A binder at this site on the Flavobacteriales tRNA threonylcarbamoyladenosine biosynthesis protein TsaE faces a mixed chemical problem. The surface is rich in carboxylates, yet aliphatic side chains and an arginine lie among them, so covering the nonpolar groups risks stripping water from nearby charges.

The target sequence is: MFFKYHLEEIKAAANYLDKNIQTSIVCFNGPMGSGKTTLISALCSKWNVKDLVSSPTFSIVNQYEILNKGSLFHFDFYRLNSIEEALDIGVEEYLDSGSICLIEWGERIKRLLPENINIVELILEENDFRTLKISHK

The starting design, a helical minibinder of 64 residues, is: MSERFRISLAEIIRLYAAGGARNRSRVARILEGLNEEEKDVAWAALEEILEERRRRQRRRRRGQ

Backbone model:
Amino acid sequence: MFFKYHLEEIKAAANYLDKNIQTSIVCFNGPMGSGKTTLISALCSKWNVKDLVSSPTFSIVNQYEILNKGSLFHFDFYRLNSIEEALDIGVEEYLDSGSICLIEWGERIKRLLPENINIVELILEENDFRTLKISHK
Amino acid sequence: MSERFRISLAEIIRLYAAGGARNRSRVARILEGLNEEEKDVAWAALEEILEERRRRQRRRRRGQ
């Protein structure tokens, strides 16, 4: 499944994701500067997350509340030193909780990722366009 | 394989299979005390547990 959007059209991209994500665990793949966090923030806004969503670079994980629905966890493994660090912070408990988990740089914990996840790939295009591709693992 | 590593490996497998955040954190700390070759062996041993977890998830989604 593919959706092409301009950076100014982030709300349309978030709407497309909301309609097509089928799993509680979602990995966002793409190079630095591809707009993963911006897209996640827009999706969270569509889901009525009250707080400003930003990259949890130092804490690895941020917890947010979805209005009337419970917790959402946003992970960024960019600065993860080892997979043992992810194990130590209890990443598998989050992944097994049934709560929504939005993951940046999930390849760094590939060994710990369960089956039945959506993967959102961001592909940089010309003139500030992106193509997002949704697949189901 | 040293006796110390063999004991550590058995503990890692037992704790990881038992599950839970506390046991997983203990596994992480034991792993961090191992050298790189020992870590490779330990993760290889854990892969069976990880793969079985993945197989159960596939069966549930297909409406077993």

All structures and outcomes here are computed, and none rests on a measurement. Each trial makes substitutions in the incumbent, the best binder design so far, and is judged against it.

## Trial 1: V27L

V27L, in helix 2, is predicted to be harmful and is discarded. Leucine meets target Leu87 as valine does, but binder Ala21, Ala28 and Arg29 lose contacts with target Glu93, Leu87 and Asp88, respectively. The longer side chain may displace the helix.

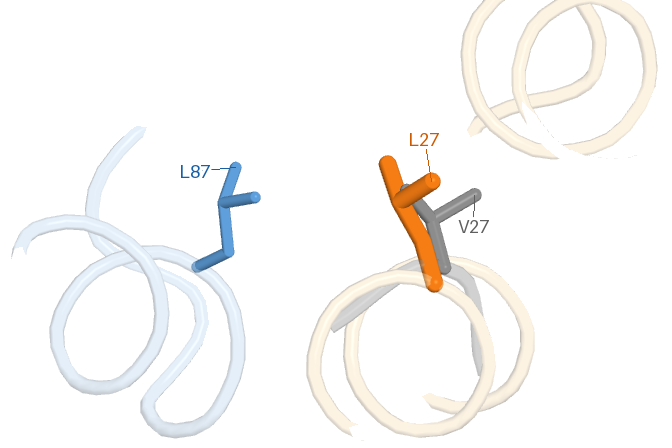
V27L beside target Leu87, with the old side chain gray, the new one orange and the target blue. Only one of the repeated predictions is pictured each time, with dashes for its possible hydrogen bonds; the text follows the consensus of the predictions, so the two can differ.

## Trial 2: E32M, W43S, E47D, R58G

Together, E32M, W43S, E47D and R58G have a strongly negative predicted effect and are dropped. The variant cannot be placed reliably. In the incumbent, Trp43 lies against target Ile83, Arg111 and Leu112 and hydrogen-bonds to Glu84, while binder Arg58 pairs with target Glu115. Either loss could matter.

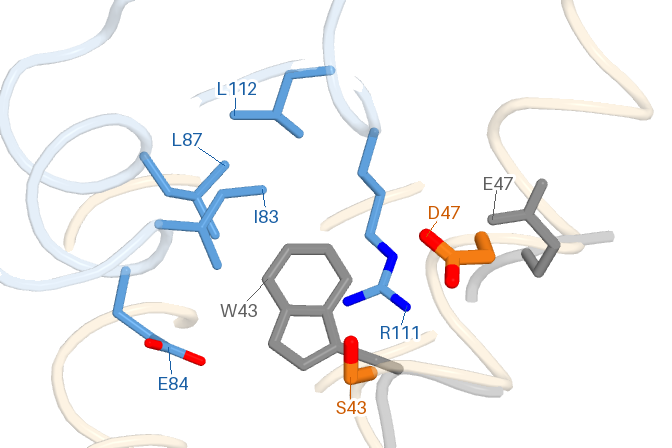
W43S and E47D, overlaid on the incumbent's pose, near target Ile83, Glu84 and Arg111.

## Trial 3: Y16N, A21K, R24V, R53N

Combining Y16N, A21K, R24V and R53N is expected to reduce affinity greatly, so the incumbent stays. Binder Tyr16, Arg24 and Arg53 converge from separate helices on target Glu92. Removing their hydrogen bonding and salt bridges together may explain why no dependable pose emerges.

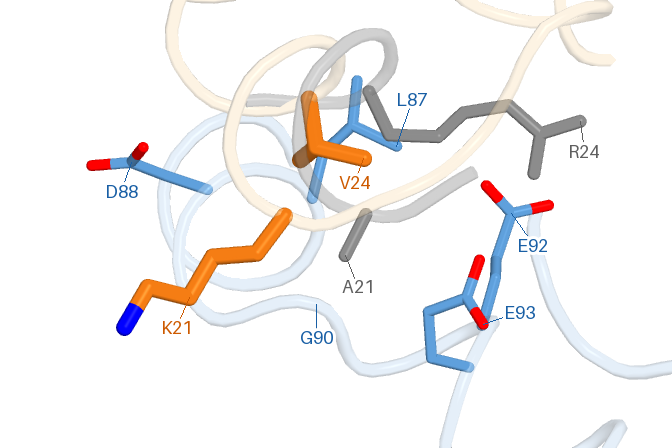
A21K and R24V, overlaid on the incumbent's pose, near target Leu87, Glu92 and Glu93.

## Trial 4: G20H, R24Y, K39H, Q57Y

G20H, R24Y, K39H and Q57Y are jointly predicted to be very harmful and are not kept. Tyrosine cannot reproduce the salt bridge from binder Arg24 to target Glu92, and may fit poorly where loop residue Gln57 of the binder meets target Pro114. With the pose uncertain, neither explanation is established.

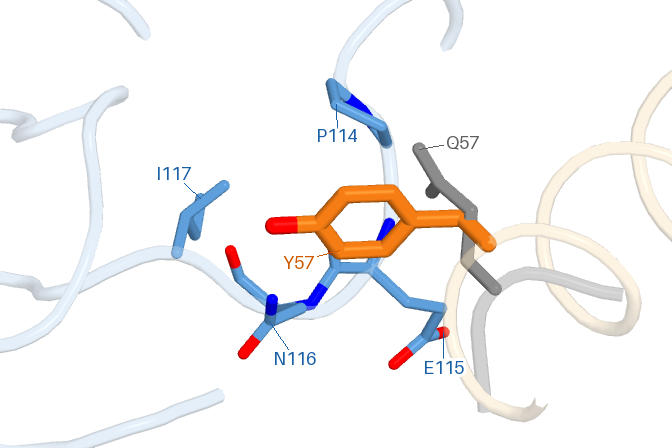
Q57Y, overlaid on the incumbent's pose, near target Pro114, Glu115 and Asn116.

## Trial 5: W43R

The predicted effect of W43R is strongly negative, and tryptophan stays. No reliable complex results. A flexible cation on helix 3 probably replaces the indole poorly against target Ile83 and Leu112, and may repel target Arg111.

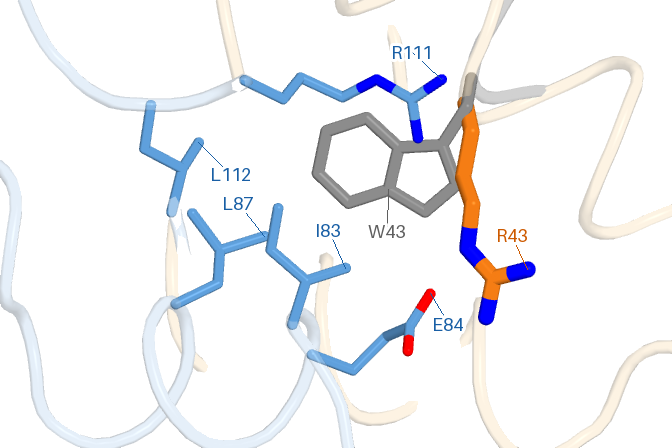
W43R, overlaid on the incumbent's pose, near target Ile83, Arg111 and Leu112.

## Trial 6: A28L

A28L is expected to reduce affinity sharply and is rejected. Binder Ala28 rests against target Leu87 and Asp88, whereas the leucine variant has no trustworthy pose. Helix 2 seems to approach too closely here to admit a bulky side chain.

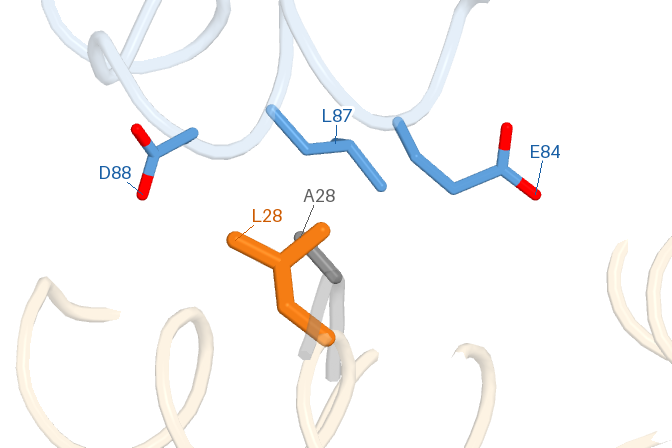
A28L with target Glu84, Leu87 and Asp88.

## Trial 7: V27A, K39I, R53V, R58E

For V27A, K39I, R53V and R58E, the predicted effect is very negative, and none is retained. The binding geometry becomes unclear. The set removes arginines that pair with target Glu92, Asp96 and Glu115 and adds a carboxylate, so lost charge complementarity is a plausible cause.

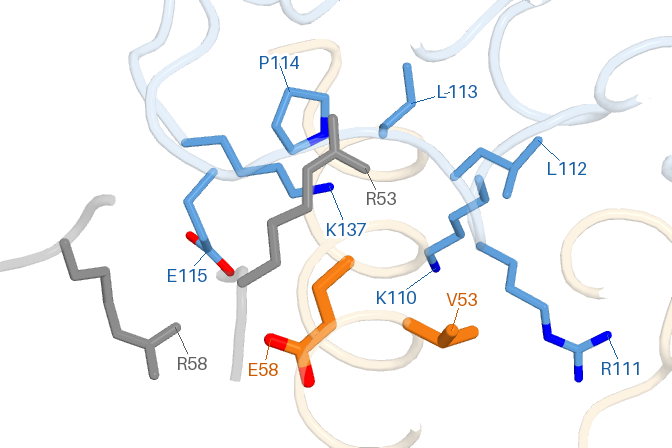
R53V and R58E, overlaid on the incumbent's pose, near target Arg111, Pro114 and Glu115.

## Trial 8: Y16A, G20A, R24E, E32K

The set Y16A, G20A, R24E and E32K is predicted to be highly harmful and is discarded. Target Glu92 loses binder Tyr16 as a partner and would face an acid in place of binder Arg24. Repulsion may contribute, although no credible pose is available to confirm it.

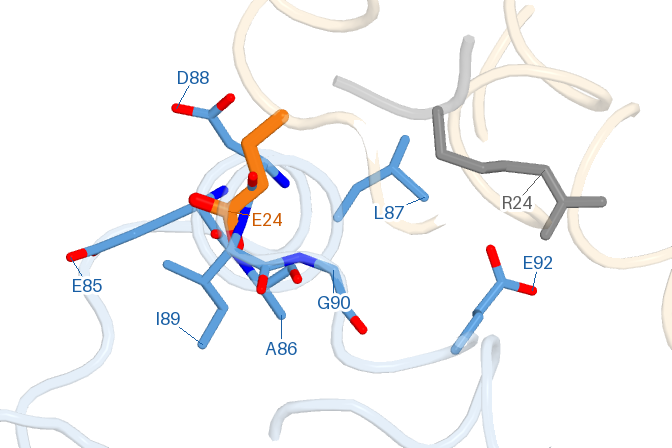
R24E, overlaid on the incumbent's pose, near target Leu87, Asp88 and Glu92.

## Trial 9: W43H

With W43H, affinity is expected to be much reduced, and the incumbent stands. Placement is again uncertain. Histidine is aromatic and can donate a hydrogen bond, but its small polar ring probably covers too little of target Ile83, Arg111 and Leu112.

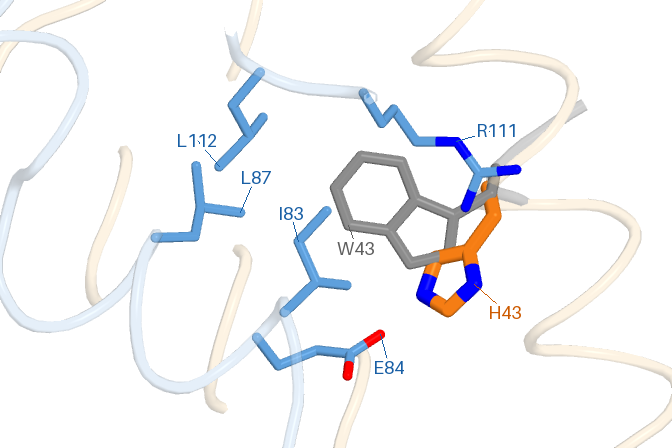
W43H, overlaid on the incumbent's pose, near target Ile83, Glu84, Arg111 and Leu112.

## Trial 10: A28H

A28H has a negative predicted effect and is dropped. The fit against target Leu87 and Asp88 gives way to an unresolved pose, again suggesting crowding. The contacts do not explain why histidine costs less than leucine.

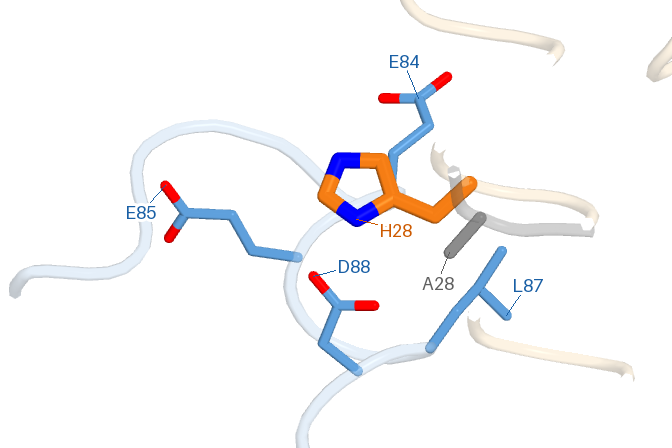
A28H with target Glu84, Glu85, Leu87 and Asp88.

## Trial 11: W43Y

W43Y is expected to enhance affinity and enters the incumbent. The phenol keeps the hydrogen bond to target Glu84 and the packing against Ile83 and Arg111, leaving Leu112 to rest on Glu84 and Leu87. The binder shifts, and its Lys39 and Asp40 form salt bridges with target Glu84 and Arg111, respectively. These gains may outweigh some lost packing along helix 2.

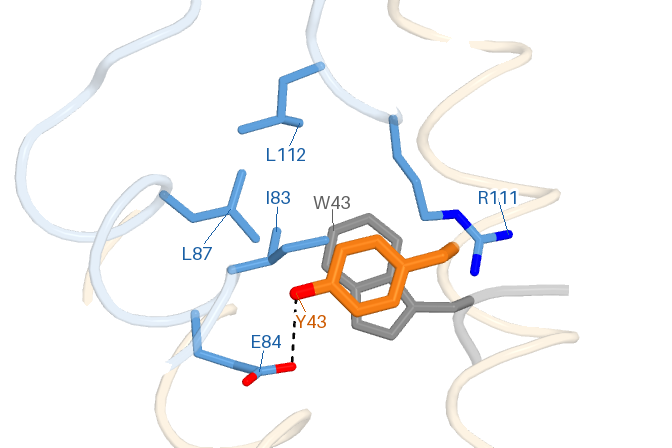
W43Y among target Ile83, Glu84, Leu87, Arg111 and Leu112.

## Trial 12: K39R

K39R is predicted to be very harmful, so lysine remains. Although the charge on helix 3 is conserved, arginine only grazes target Glu84. Loss of the lysine's salt bridge probably accounts for the penalty in this pose.

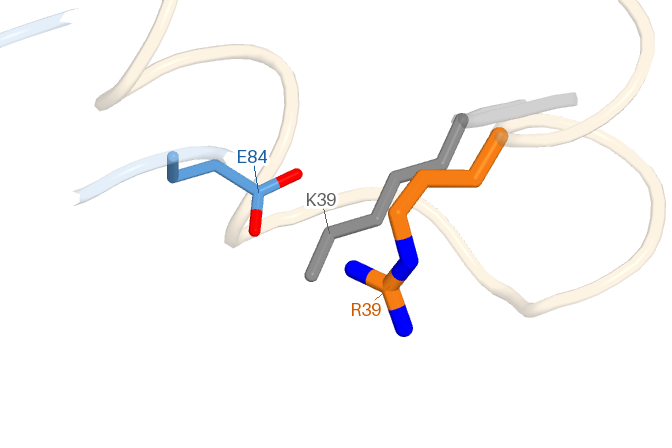
K39R beside target Glu84.

## Trial 13: A44D

The predicted effect of A44D is positive, and it is carried forward. Alanine on helix 3 scarcely reaches target Arg111, whereas aspartate forms a salt bridge with it. Even at an acidic site, a carboxylate can apparently help when it faces a local positive charge.

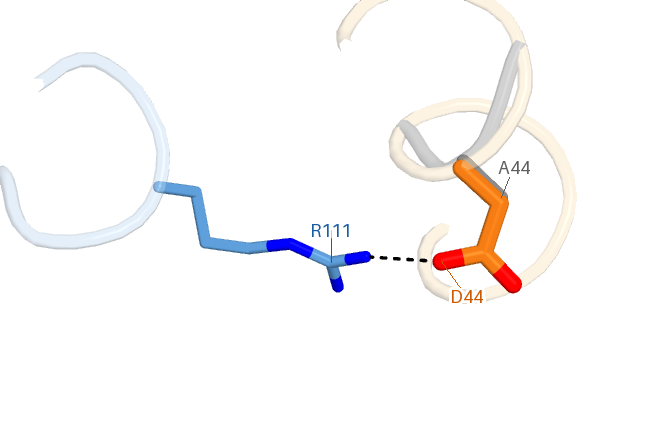
A44D beside target Arg111.

## Trial 14: Y16F, A28Q, D40H, R54Q

Y16F, A28Q, D40H and R54Q together are expected to reduce affinity severely and are rejected. The variant has no well-defined pose. It lacks the hydroxyl that bonds to target Glu92 and the charges that pair with target Arg111 and Asp96 from binder positions 40 and 54. It also enlarges position 28, so no single cause can be isolated.

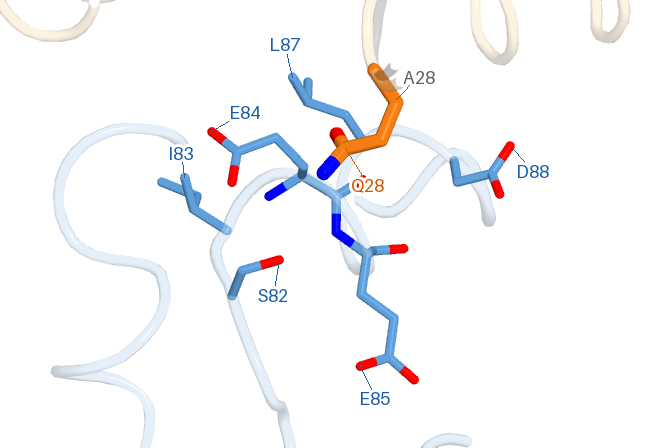
A28Q, overlaid on the incumbent's pose, near target Glu84, Leu87 and Asp88.

## Trial 15: E32M, K39R, Y43W, R58H

As a group, E32M, K39R, Y43W and R58H are predicted to be helpful, and all pass into the incumbent. Binder Arg58 has no persistent partner by this stage, but histidine nestles against target Ile25 and Pro114 and hydrogen-bonds with Ser24 and the Leu95 backbone. Binder Met32 touches target Glu84 without the like charge of glutamate, and binder Arg39 packs there in place of the lysine's salt bridge.

The pose moves, and binder Trp43, Ala21 and Arg24 regain packing with target Leu112, Glu93 and Leu87, respectively. No substitution can be credited alone. Since tyrosine and lysine are preferred in the earlier single comparisons, either context alters those preferences or the other changes outweigh them.

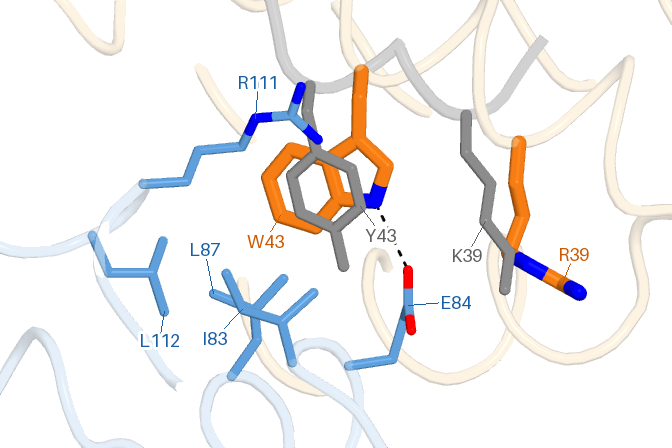
Y43W and K39R with target Ile83, Glu84, Arg111 and Leu112.

## Trial 16: R29Q, R39F, W43K, Q57E

R29Q, R39F, W43K and Q57E give a strongly negative predicted effect and are set aside. The complex cannot be modelled with confidence. Replacing the indole with a cation echoes W43R, but removing the salt bridge from binder Arg29 to target Asp88 may also count.

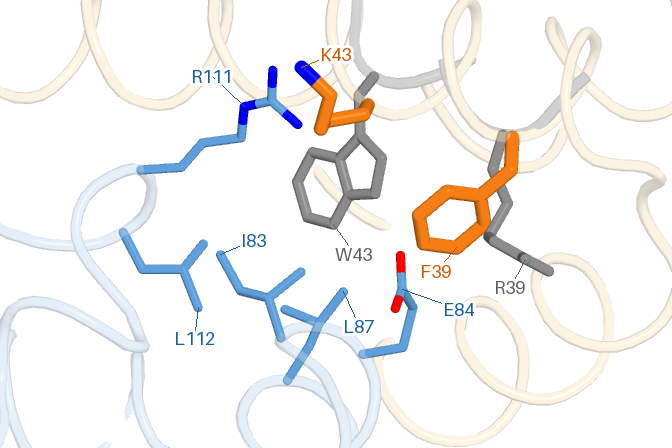
W43K and R39F, overlaid on the incumbent's pose, near target Ile83, Glu84 and Arg111.

## Trial 17: L50H

L50H is expected to reduce affinity greatly, and leucine is kept. Leucine on helix 3 lies against target Arg111, whereas histidine hydrogen-bonds to target Glu92 and Asp96. The binder moves and its helix 2 contacts rearrange. The new polar bonds may not repay the cost of desolvation and lost nonpolar packing.

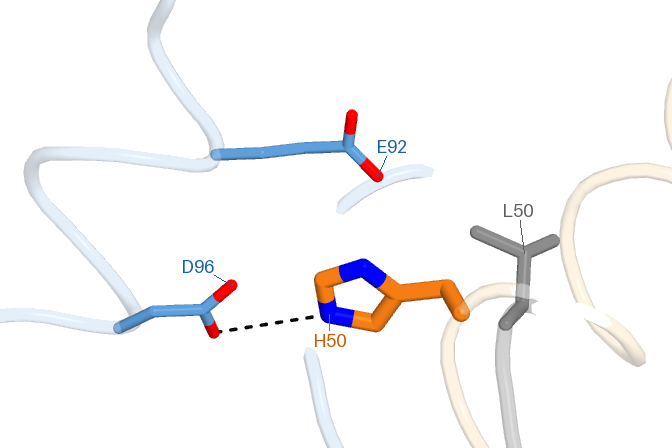
L50H near target Glu92 and Asp96, with the old binder overlaid on the new pose.

## Trial 18: R26E

R26E is predicted to be harmless but brings no clear gain, so it is not adopted. Neither side chain at this helix 2 position steadily engages the target, which probably explains why charge reversal is tolerated.

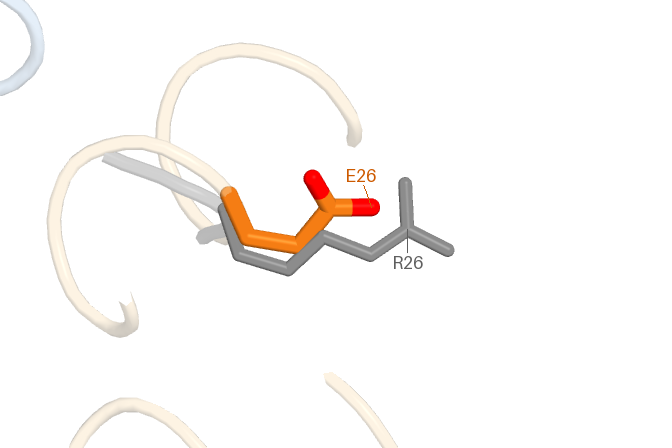
R26E, with no target residue close enough to draw.

## Trial 19: A17G

The predicted effect of A17G is essentially neutral, leaving the incumbent unchanged. This helix 1 position makes no lasting target contact in either form. Binder Arg53 gains a hydrogen bond to the backbone of target Leu112, without evident benefit.

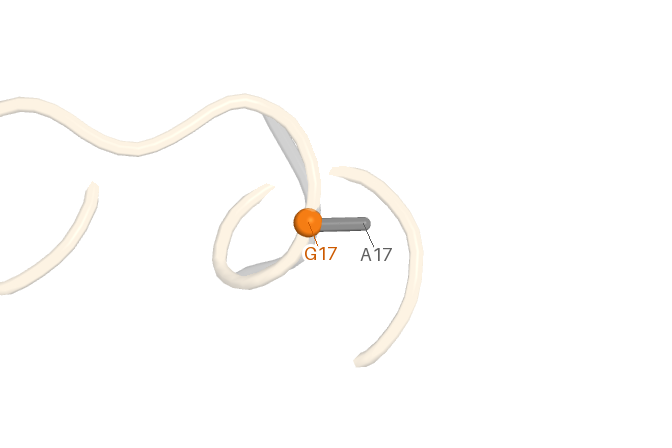
A17G, with no target residue near enough to be shown.

## The final design and the target's preferences

The best design is that of trial 15, predicted to be far better than the start and modelled with a confident interface. It carries E32M, K39R, A44D and R58H, with Trp43 restored.

Its sequence is: MSERFRISLAEIIRLYAAGGARNRSRVARILMGLNEEERDVAWDALEEILEERRRRQHRRRRGQ

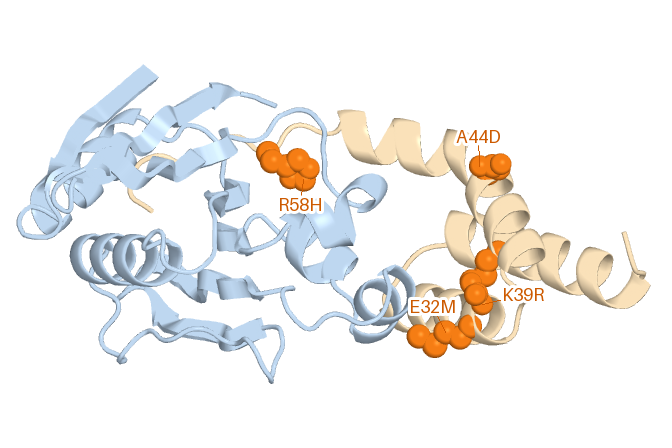
The final complex, with the target pale blue, the binder pale orange and side chains that differ from the start as orange spheres.

The predictions favor a large aromatic hydrogen-bond donor, tryptophan or tyrosine, at binder position 43, against target Ile83, Glu84 and Arg111. They also favor aspartate at 44 to complement that arginine and leucine at 50 to lie against it. Facing target Leu87, compact binder residues are preferred: valine at 27 and alanine at 28.

In the model, binder Tyr16, Arg24, Arg29 and Arg53 supply donors and positive charge to the patch formed by target Asp88, Glu92 and Asp96. Binder Met32 covers target Glu84, and binder His58 extends the interface to target Ser24, Ile25 and Pro114. Support for these choices comes only from combined substitutions, and the choice between lysine and arginine at 39 may depend on the pose.

The predictions argue against extra bulk at binder positions 27 and 28, small or cationic side chains at 43, histidine at 50, and wholesale removal of the partners of the target's carboxylates.